Nanobody variants against an HI0074 family nucleotidyltransferase substrate binding protein from Bacillales

Target sequence: MEALTIKQQHFLRQYKDWLDQVVEALALVVQFYRDGHEEQGDGLLSETIAGFERFGEENMTMRIIFGQEEERAQEWEQFQQHIYIGQDIPSLTDPIEKIAYITKETLPAFQRWRTIVEATLSET

Starting nanobody, numbered sequentially along the chain: QVQLVESGGALVQPGGSLRLSCAASGFISSIRVLRWYRQAPGKEREWVAGIFVVGDSTSYEDSVEGRFTISRDDARNTVYLQMNSLKPEDTAVYYCAAALKLPSGGTEDYWGQGTQVTVSS

Backbone model:
């Protein structure tokens, strides 16, 4: 990976800070479902997932940082699959089903991606 | 618009294994998630396992995790439920269900007619 420009480093730090908030939001979504507040859970999840629209493959800064090396591009693609799955979770019939997917699939995938973003920031 | 046909239900002894199949036909390109549900006599229908078409991400209800495996065969438009270490409490009618995303933006569930699984000595 080529060295990041100052603007790219600033972008990535803001992105990482946002990912921290997203991981916290996903934990709250699970808590809403467990507490019987399904509408609040669905709303927060949908809002959280929708926030990734501007960080997709159309974003040139994301492509420059993560899309150039095969290993990083594969990790980014795998993460994006969980964004697509997350769009459909609110339409599932049972809150138990939603909790299972988020806790066992979505949240671990977001935490893993956050670790990759943190490592990228540390490489200077 | 989507038809789901389950098969493979049978009488088995405790500790045995059984594989359920669900063949999907019709307008299957809009299917987003495929699931197995079950309903024991006098009980409400409950979710057992699900698989998202994107990435084949699977999840299970706690009481079946480690014993049941959901999988897909795209070439046959079929979803499977491999059930191992069966217990009497697994006795139920098992239903296949599909969630579709409609062009209108909503979702619609389609259900099969069910297949009976009985676990008894």
């Amino acid at each position: 990976m080529e060295a990041l420009t100052i603007k790219q480093q600033h972008f990535l730090r803001q992105y990482k800070d946002w990912l921290d908030q997203v991981v916290e939001a996903l934990a709250l979504v699970v808590q809403f479902y467990r507490d019987g507040h399904e509408e609040q859970g669905d709303g927060l999840l949908s809002e959280t997932i929708a926030g990734f629209e501007r960080f997709g493959e159309e974003n040139m800064t994301m492509r420059i940082i993560f899309g150039q090396e095969e290993e990083r591009a594969q990790e980014w693609e795998q993460f994006q699959q969980h964004i697509y799955i997350g769009q459909d979770i609110p339409s599932l019939t049972d809150p138990i089903e939603k909790i299972a997917y988020i806790t066992k699939e979505t949240l671990p995938a977001f935490q893993r991606w956050r670790t990759i973003v943190e490592a990228t920031l540390s490489e200077t | 618009q989507v038809q789901l046909v389950e098969s493979g239900g049978a009488l088995v002894q405790p500790g045995g294994s059984l594989r359920l199949s669900c063949a999907a036909s019709g307008f299957i390109s809009s299917i987003r998630v495929l699931r197995w549900y079950r309903q024991a006599p006098g009980k409400e229908r409950e979710w057992v396992a699900g698989i998202f078409v994107v990435g084949d991400s699977t999840s299970y209800e706690d009481s079946v995790e480690g014993r049941f495996t959901i999988s897909r065969d795209d070439a046959r438009n079929t979803v499977y439920l491999q059930m191992n270490s069966l217990k009497p409490e697994d006795t139920a009618v098992y239903y296949c269900a599909a969630a579709l995303k409609l062009p209108s933006g909503g979702t619609e569930d389609y259900w099969g007619q069910g297949t009976q699984v009985t676990v008894s000595s």

Every structure and binding effect described here is predicted by computation, not measured.

1. The nanobody's Ile31, in CDR1, has no steady contact with the target. What does I31F do? Prediction: The mutant is expected to bind worse than its parent, the starting design, and cannot be placed confidently on the target. The contacts do not explain why.

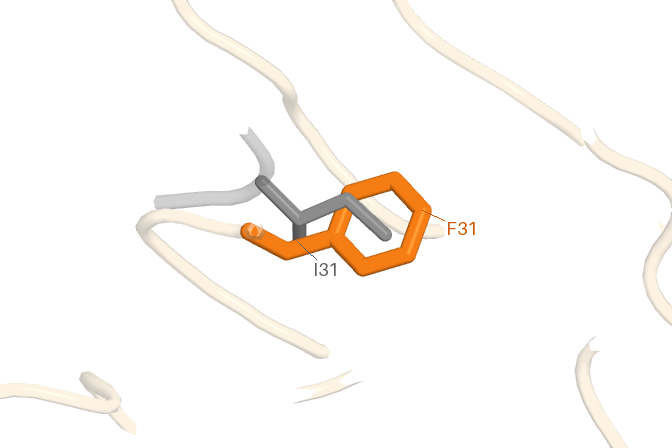
I31F, with no target residue near enough to draw; close-ups show the old side chain in gray, the new one in orange and target residues in blue. The close-ups each come from a single predicted structure, whose polar contacts are dashed; the text goes by what most predictions agree on, which may be fewer bonds.

2. Arg32 in CDR1 rests against target Asp88 and forms a salt bridge with it. How does R32N fare? Prediction: Modelled binding is about the same, and the parent keeps arginine. Asn32 hydrogen-bonds to Asp88, suggesting that a neutral polar partner can stand in for the charged one.

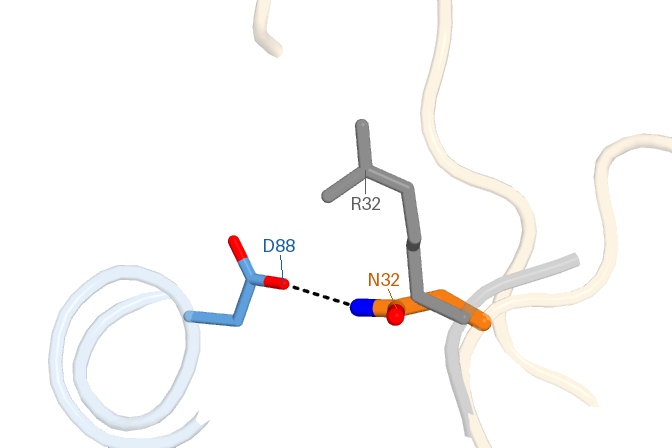
R32N beside target Asp88.

3. Asp56 in CDR2 makes no lasting target contact. What follows from D56G? Prediction: The replacement is predicted to diminish binding. No reliable bound arrangement emerges; glycine may loosen the loop, but the contacts offer no explanation.

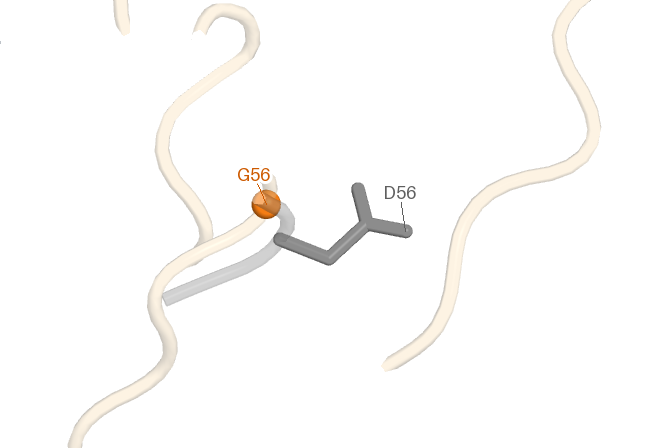
D56G, with no target residue close enough to show.

4. Phe52 in CDR2 packs against target Ile85, Leu92 and Tyr101. What is the effect of F52M? Prediction: The modelled interface deteriorates, leaving the nanobody's placement uncertain. Methionine is hydrophobic, but its flexible chain probably substitutes poorly for a flat, rigid ring.

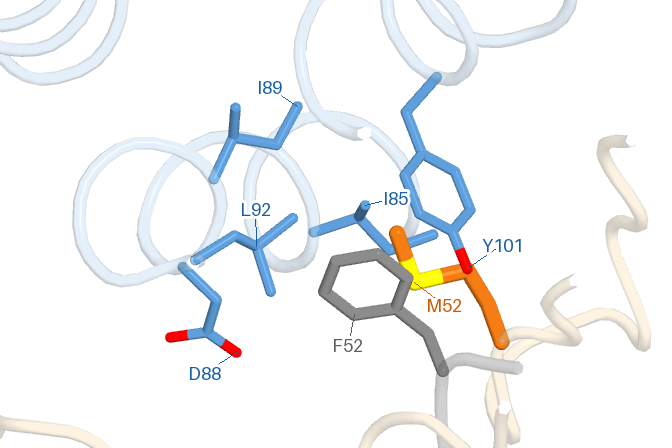
F52M among target Ile85, Leu92 and Tyr101.

5. F52V puts a small branched side chain where the ring meets target Ile85, Leu92 and Tyr101. How does it compare? Prediction: This mutant is predicted to bind worse and has no dependable pose. Valine may be too short to span the patch.

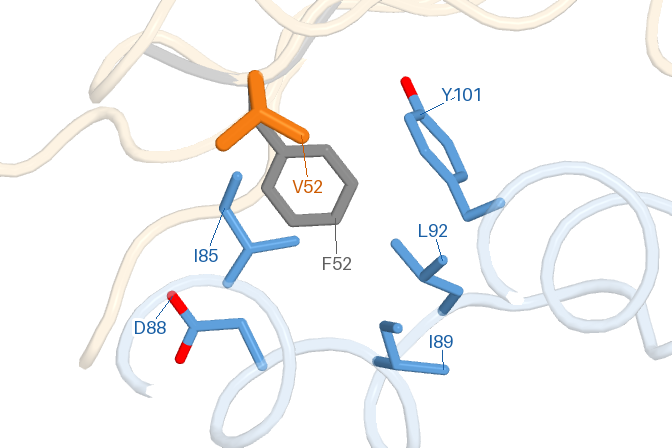
F52V laid onto the parent's pose, near target Ile85, Leu92 and Tyr101.

6. What happens when F52I offers the same target residues a slightly larger branched side chain? Prediction: Computed binding diminishes relative to the parent, again without a convincing complex. Together, the aliphatic replacements suggest that this site needs an aromatic shape as well as hydrophobicity.

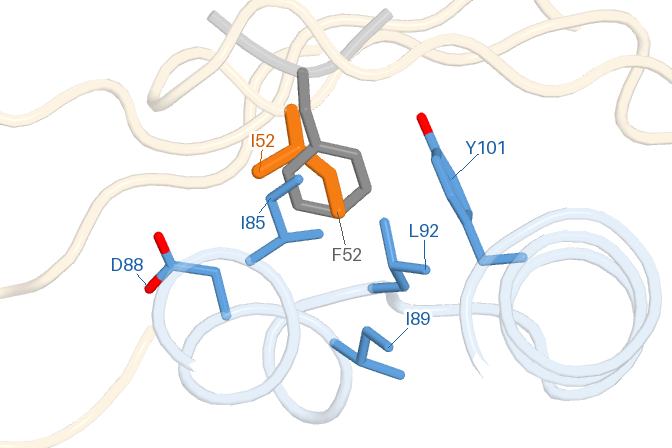
F52I with target Ile85, Leu92 and Tyr101.

7. F52Y adds a hydroxyl to the ring lying against target Ile85, Leu92 and Tyr101. What results? Prediction: The modelled interface improves, and this mutant becomes the parent. Tyr52 touches target Ile85, Asp88 and Tyr101 and hydrogen-bonds to Asp88. Keeping the ring while reaching the carboxylate apparently outweighs losses elsewhere: nanobody Val33 and Thr107 leave target Leu92 and Ser91, respectively, and nanobody Asp109 loses its hydrogen bond to target Thr93.

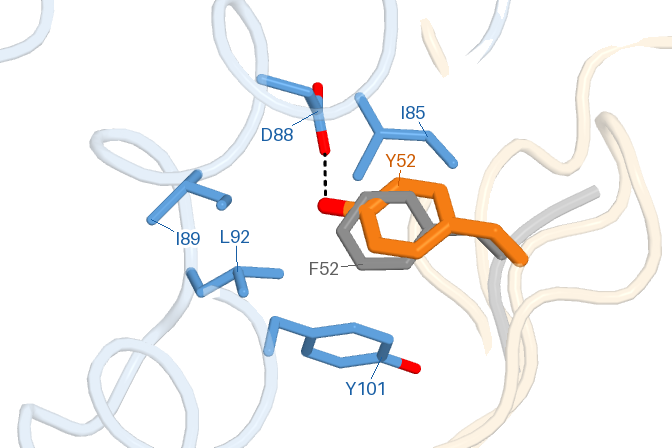
F52Y among target Ile85, Asp88, Leu92 and Tyr101.

8. Gly50 in CDR2 hydrogen-bonds through its backbone to target Tyr101. What does G50I change? Prediction: The mutant is predicted to bind far worse, and no trustworthy pose is found. Where the backbone approaches the target this closely, there is probably no room for a bulky side chain.

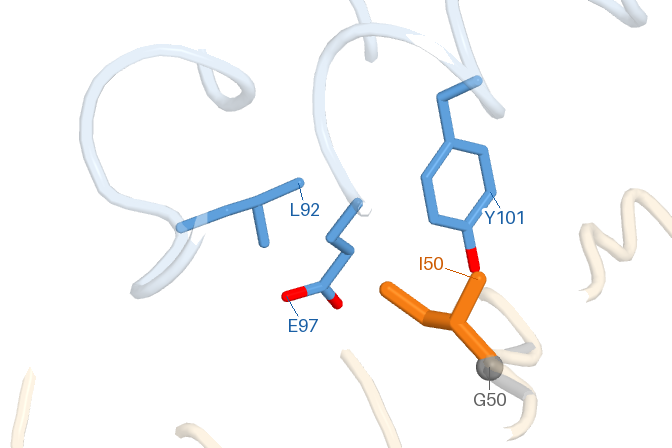
G50I laid onto the parent's pose, near target Leu92, Glu97 and Tyr101.

9. Ser57 in CDR2 hydrogen-bonds to target Glu105. How does S57I fare? Prediction: It is predicted to boost binding greatly and is carried forward. Ile57 lies against target His82, Ile85 and Glu105. The backbone of nanobody Tyr60 gains a hydrogen bond to target Lys104, while framework Trp47 loses contact with target Ile96. Covering more of the helical surface likely repays the loss of serine's hydrogen bond.

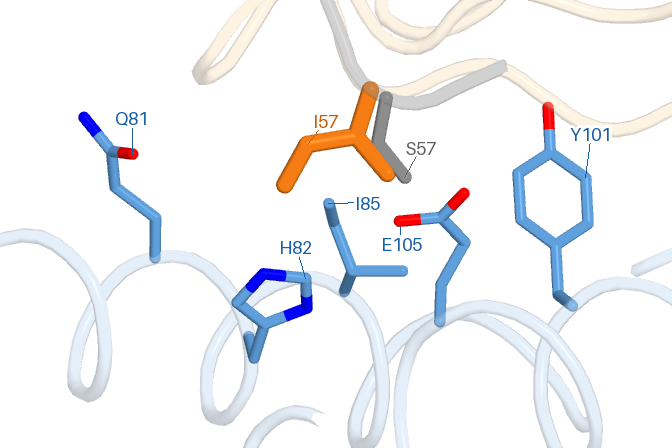
S57I with target His82, Ile85 and Glu105.

10. Ala99 in CDR3 has no consistent target contact. What comes of A99L? Prediction: The modelled interface deteriorates sharply. Leu99 and nanobody Thr107 now touch target Ser91, nanobody Val33 returns to target Leu92, and nanobody Tyr37 hydrogen-bonds to target Glu97. However, nanobody Tyr52 loses both its packing and its hydrogen bond with target Asp88, and nanobody Arg32 its bond to Ser91. The extra bulk may shift the nanobody, trading valuable contacts for lesser ones.

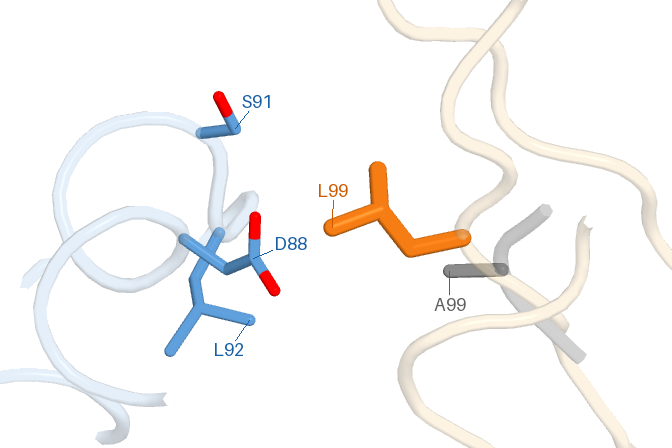
A99L near target Asp88, Ser91 and Leu92.

11. In the current parent, Arg32 packs and forms a salt bridge with target Asp88, and hydrogen-bonds to target Ser91. What does R32L do? Prediction: The mutant is expected to bind worse. Leu32 still touches Asp88 but makes no polar bonds. Nanobody Tyr52, Val54 and Lys101 gain contacts with target Ile89, Ile85 and Asp88, respectively, yet hydrogen bonds disappear between nanobody Trp47 and target Glu97, and between the Gly50 and Ile51 backbone and target Tyr101. Since asparagine is tolerated in an earlier parent, polarity seems to matter more here than charge.

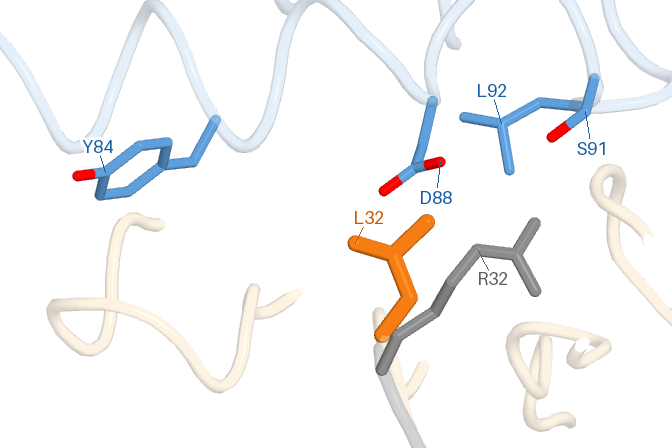
R32L beside target Asp88 and Ser91.

12. Arg35 in CDR1 forms a salt bridge with target Glu97. What is the effect of R35Y? Prediction: Modelled binding diminishes greatly, and the bound position becomes uncertain. Neutral, rigid tyrosine cannot reproduce the charge pairing, which may help anchor the nanobody.

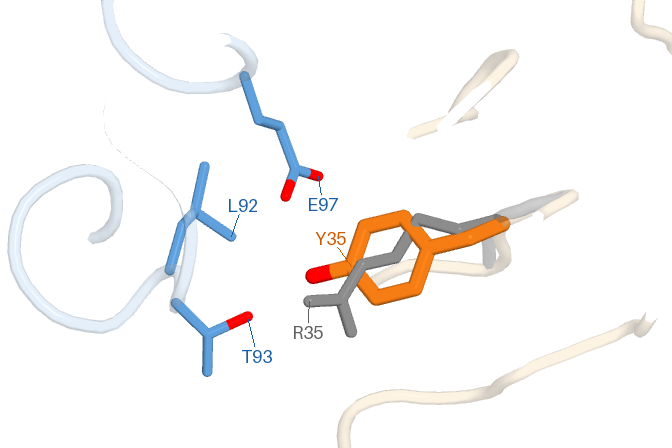
R35Y laid onto the parent's pose, near target Leu92, Thr93 and Glu97.

13. The nanobody's Ile57 contacts target His82, Ile85 and Glu105. How does I57P compare? Prediction: This mutant is predicted to bind far worse. Pro57 still meets Ile85 and Glu105 but no longer His82. Proline probably covers less surface, and its constrained backbone may distort CDR2.

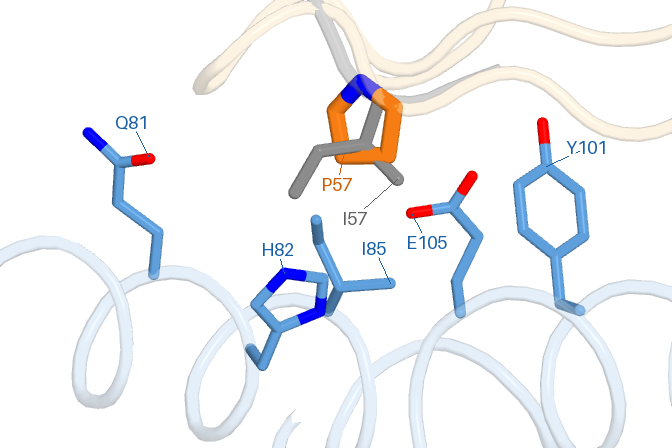
I57P with target His82, Ile85 and Glu105.

14. Ser59 in CDR2 sits against target Ala100 and Tyr101 and hydrogen-bonds to the Ala100 backbone. What follows from S59A? Prediction: The mutant is predicted to bind better and becomes the parent. Ala59 keeps the packing without the hydrogen bond. Nanobody Trp47 regains target Ile96, while nanobody Tyr60 loses its backbone bond to target Lys104. A methyl group may suit this close approach better than a hydroxyl that must shed water.

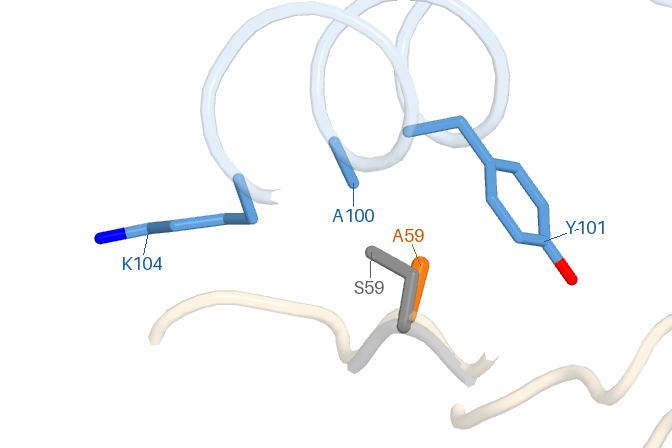
S59A beside target Ala100, Tyr101 and Lys104.

15. The nanobody's Ala59 touches target Ala100 and Tyr101. What happens with A59V? Prediction: The modelled interface deteriorates. Val59 has the same partners, and the bond from nanobody Tyr60 to target Lys104 returns. But nanobody Arg32 loses its hydrogen bond to target Ser91, and nanobody Ile57 a contact with target Tyr101. The branched side chain may nudge the surfaces out of alignment.

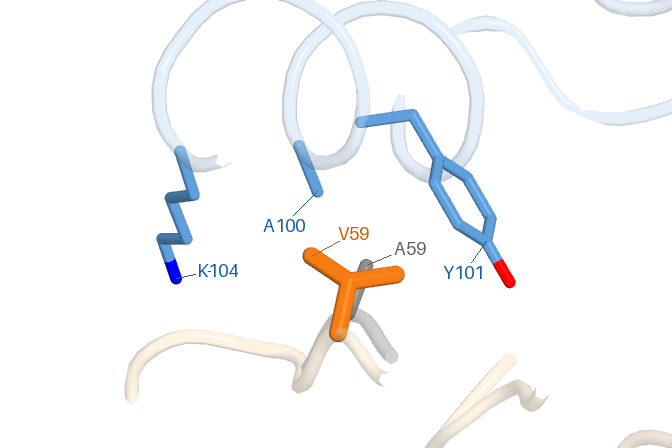
A59V beside target Ala100, Tyr101 and Lys104.

16. A59I puts a longer side chain where alanine meets target Ala100 and Tyr101. What results? Prediction: The replacement is predicted to diminish binding greatly. Ile59 keeps both contacts and reaches target Lys104, which again bonds to nanobody Tyr60. However, nanobody Trp47 leaves target Ile96, and the backbone bonds from nanobody Gly50 and Ile51 to Tyr101 vanish. The trend from alanine through valine to isoleucine suggests increasing crowding.

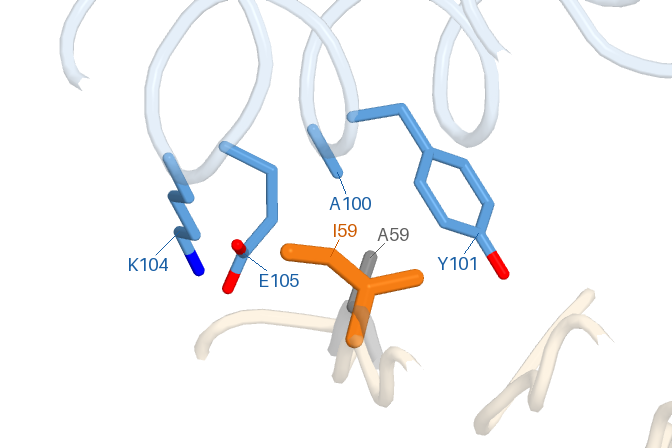
A59I with target Ala100, Tyr101, Lys104 and Glu105.

17. The nanobody's Tyr52 lies against target Ile85, Asp88 and Tyr101 and hydrogen-bonds to Asp88. What does Y52D do? Prediction: The mutant is expected to bind far worse, with no reliable placement on the target. Aspartate removes the ring and probably brings a repelling negative charge near Asp88.

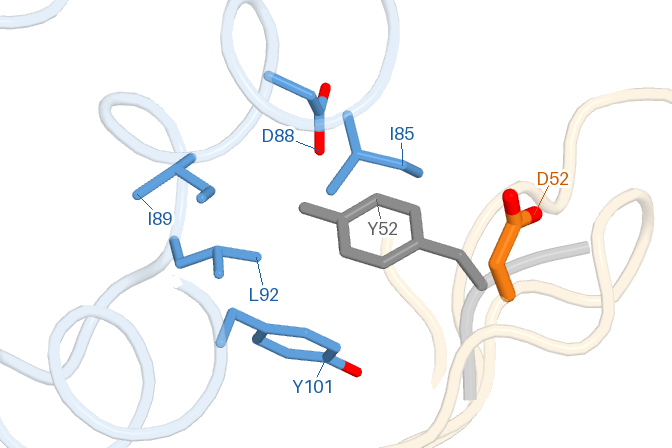
Y52D laid onto the parent's pose, near target Ile85, Asp88 and Tyr101.

The best design of the series carries F52Y/S57I/S59A and is predicted to bind far better than the start, with a confidently modelled interface.

Final sequence: QVQLVESGGALVQPGGSLRLSCAASGFISSIRVLRWYRQAPGKEREWVAGIYVVGDITAYEDSVEGRFTISRDDARNTVYLQMNSLKPEDTAVYYCAAALKLPSGGTEDYWGQGTQVTVSS

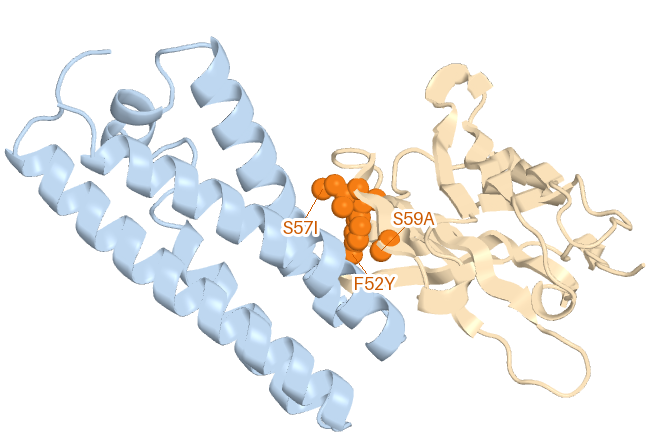
The final complex, with the target in pale blue, the nanobody in pale orange and the F52Y/S57I/S59A side chains as orange spheres.

Against this target, the predictions favor a CDR2 fitted closely to the helical surface around target Ile85 and Tyr101. Nanobody position 52 does best with an aromatic ring, particularly tyrosine, whose hydroxyl reaches target Asp88. Position 57 favors hydrophobic isoleucine, while position 59 favors small alanine. Glycine suits position 50, where its backbone and that of Ile51 bond to target Tyr101.

Around this core, the models favor a polar side chain at nanobody position 32, facing target Asp88, and arginine at 35, facing target Glu97. The framework also takes part, though these positions are not varied: Trp47 meets target Ile96, Glu97 and Ala100, and Glu65 pairs with target Lys104.

In the nanobody, the predictions argue against bulk at 50, 59 and 99, aliphatic or acidic side chains at 52, proline at 57, leucine at 32 and tyrosine at 35. They also disfavor I31F and D56G, so a residue without steady target contacts is not necessarily free to change.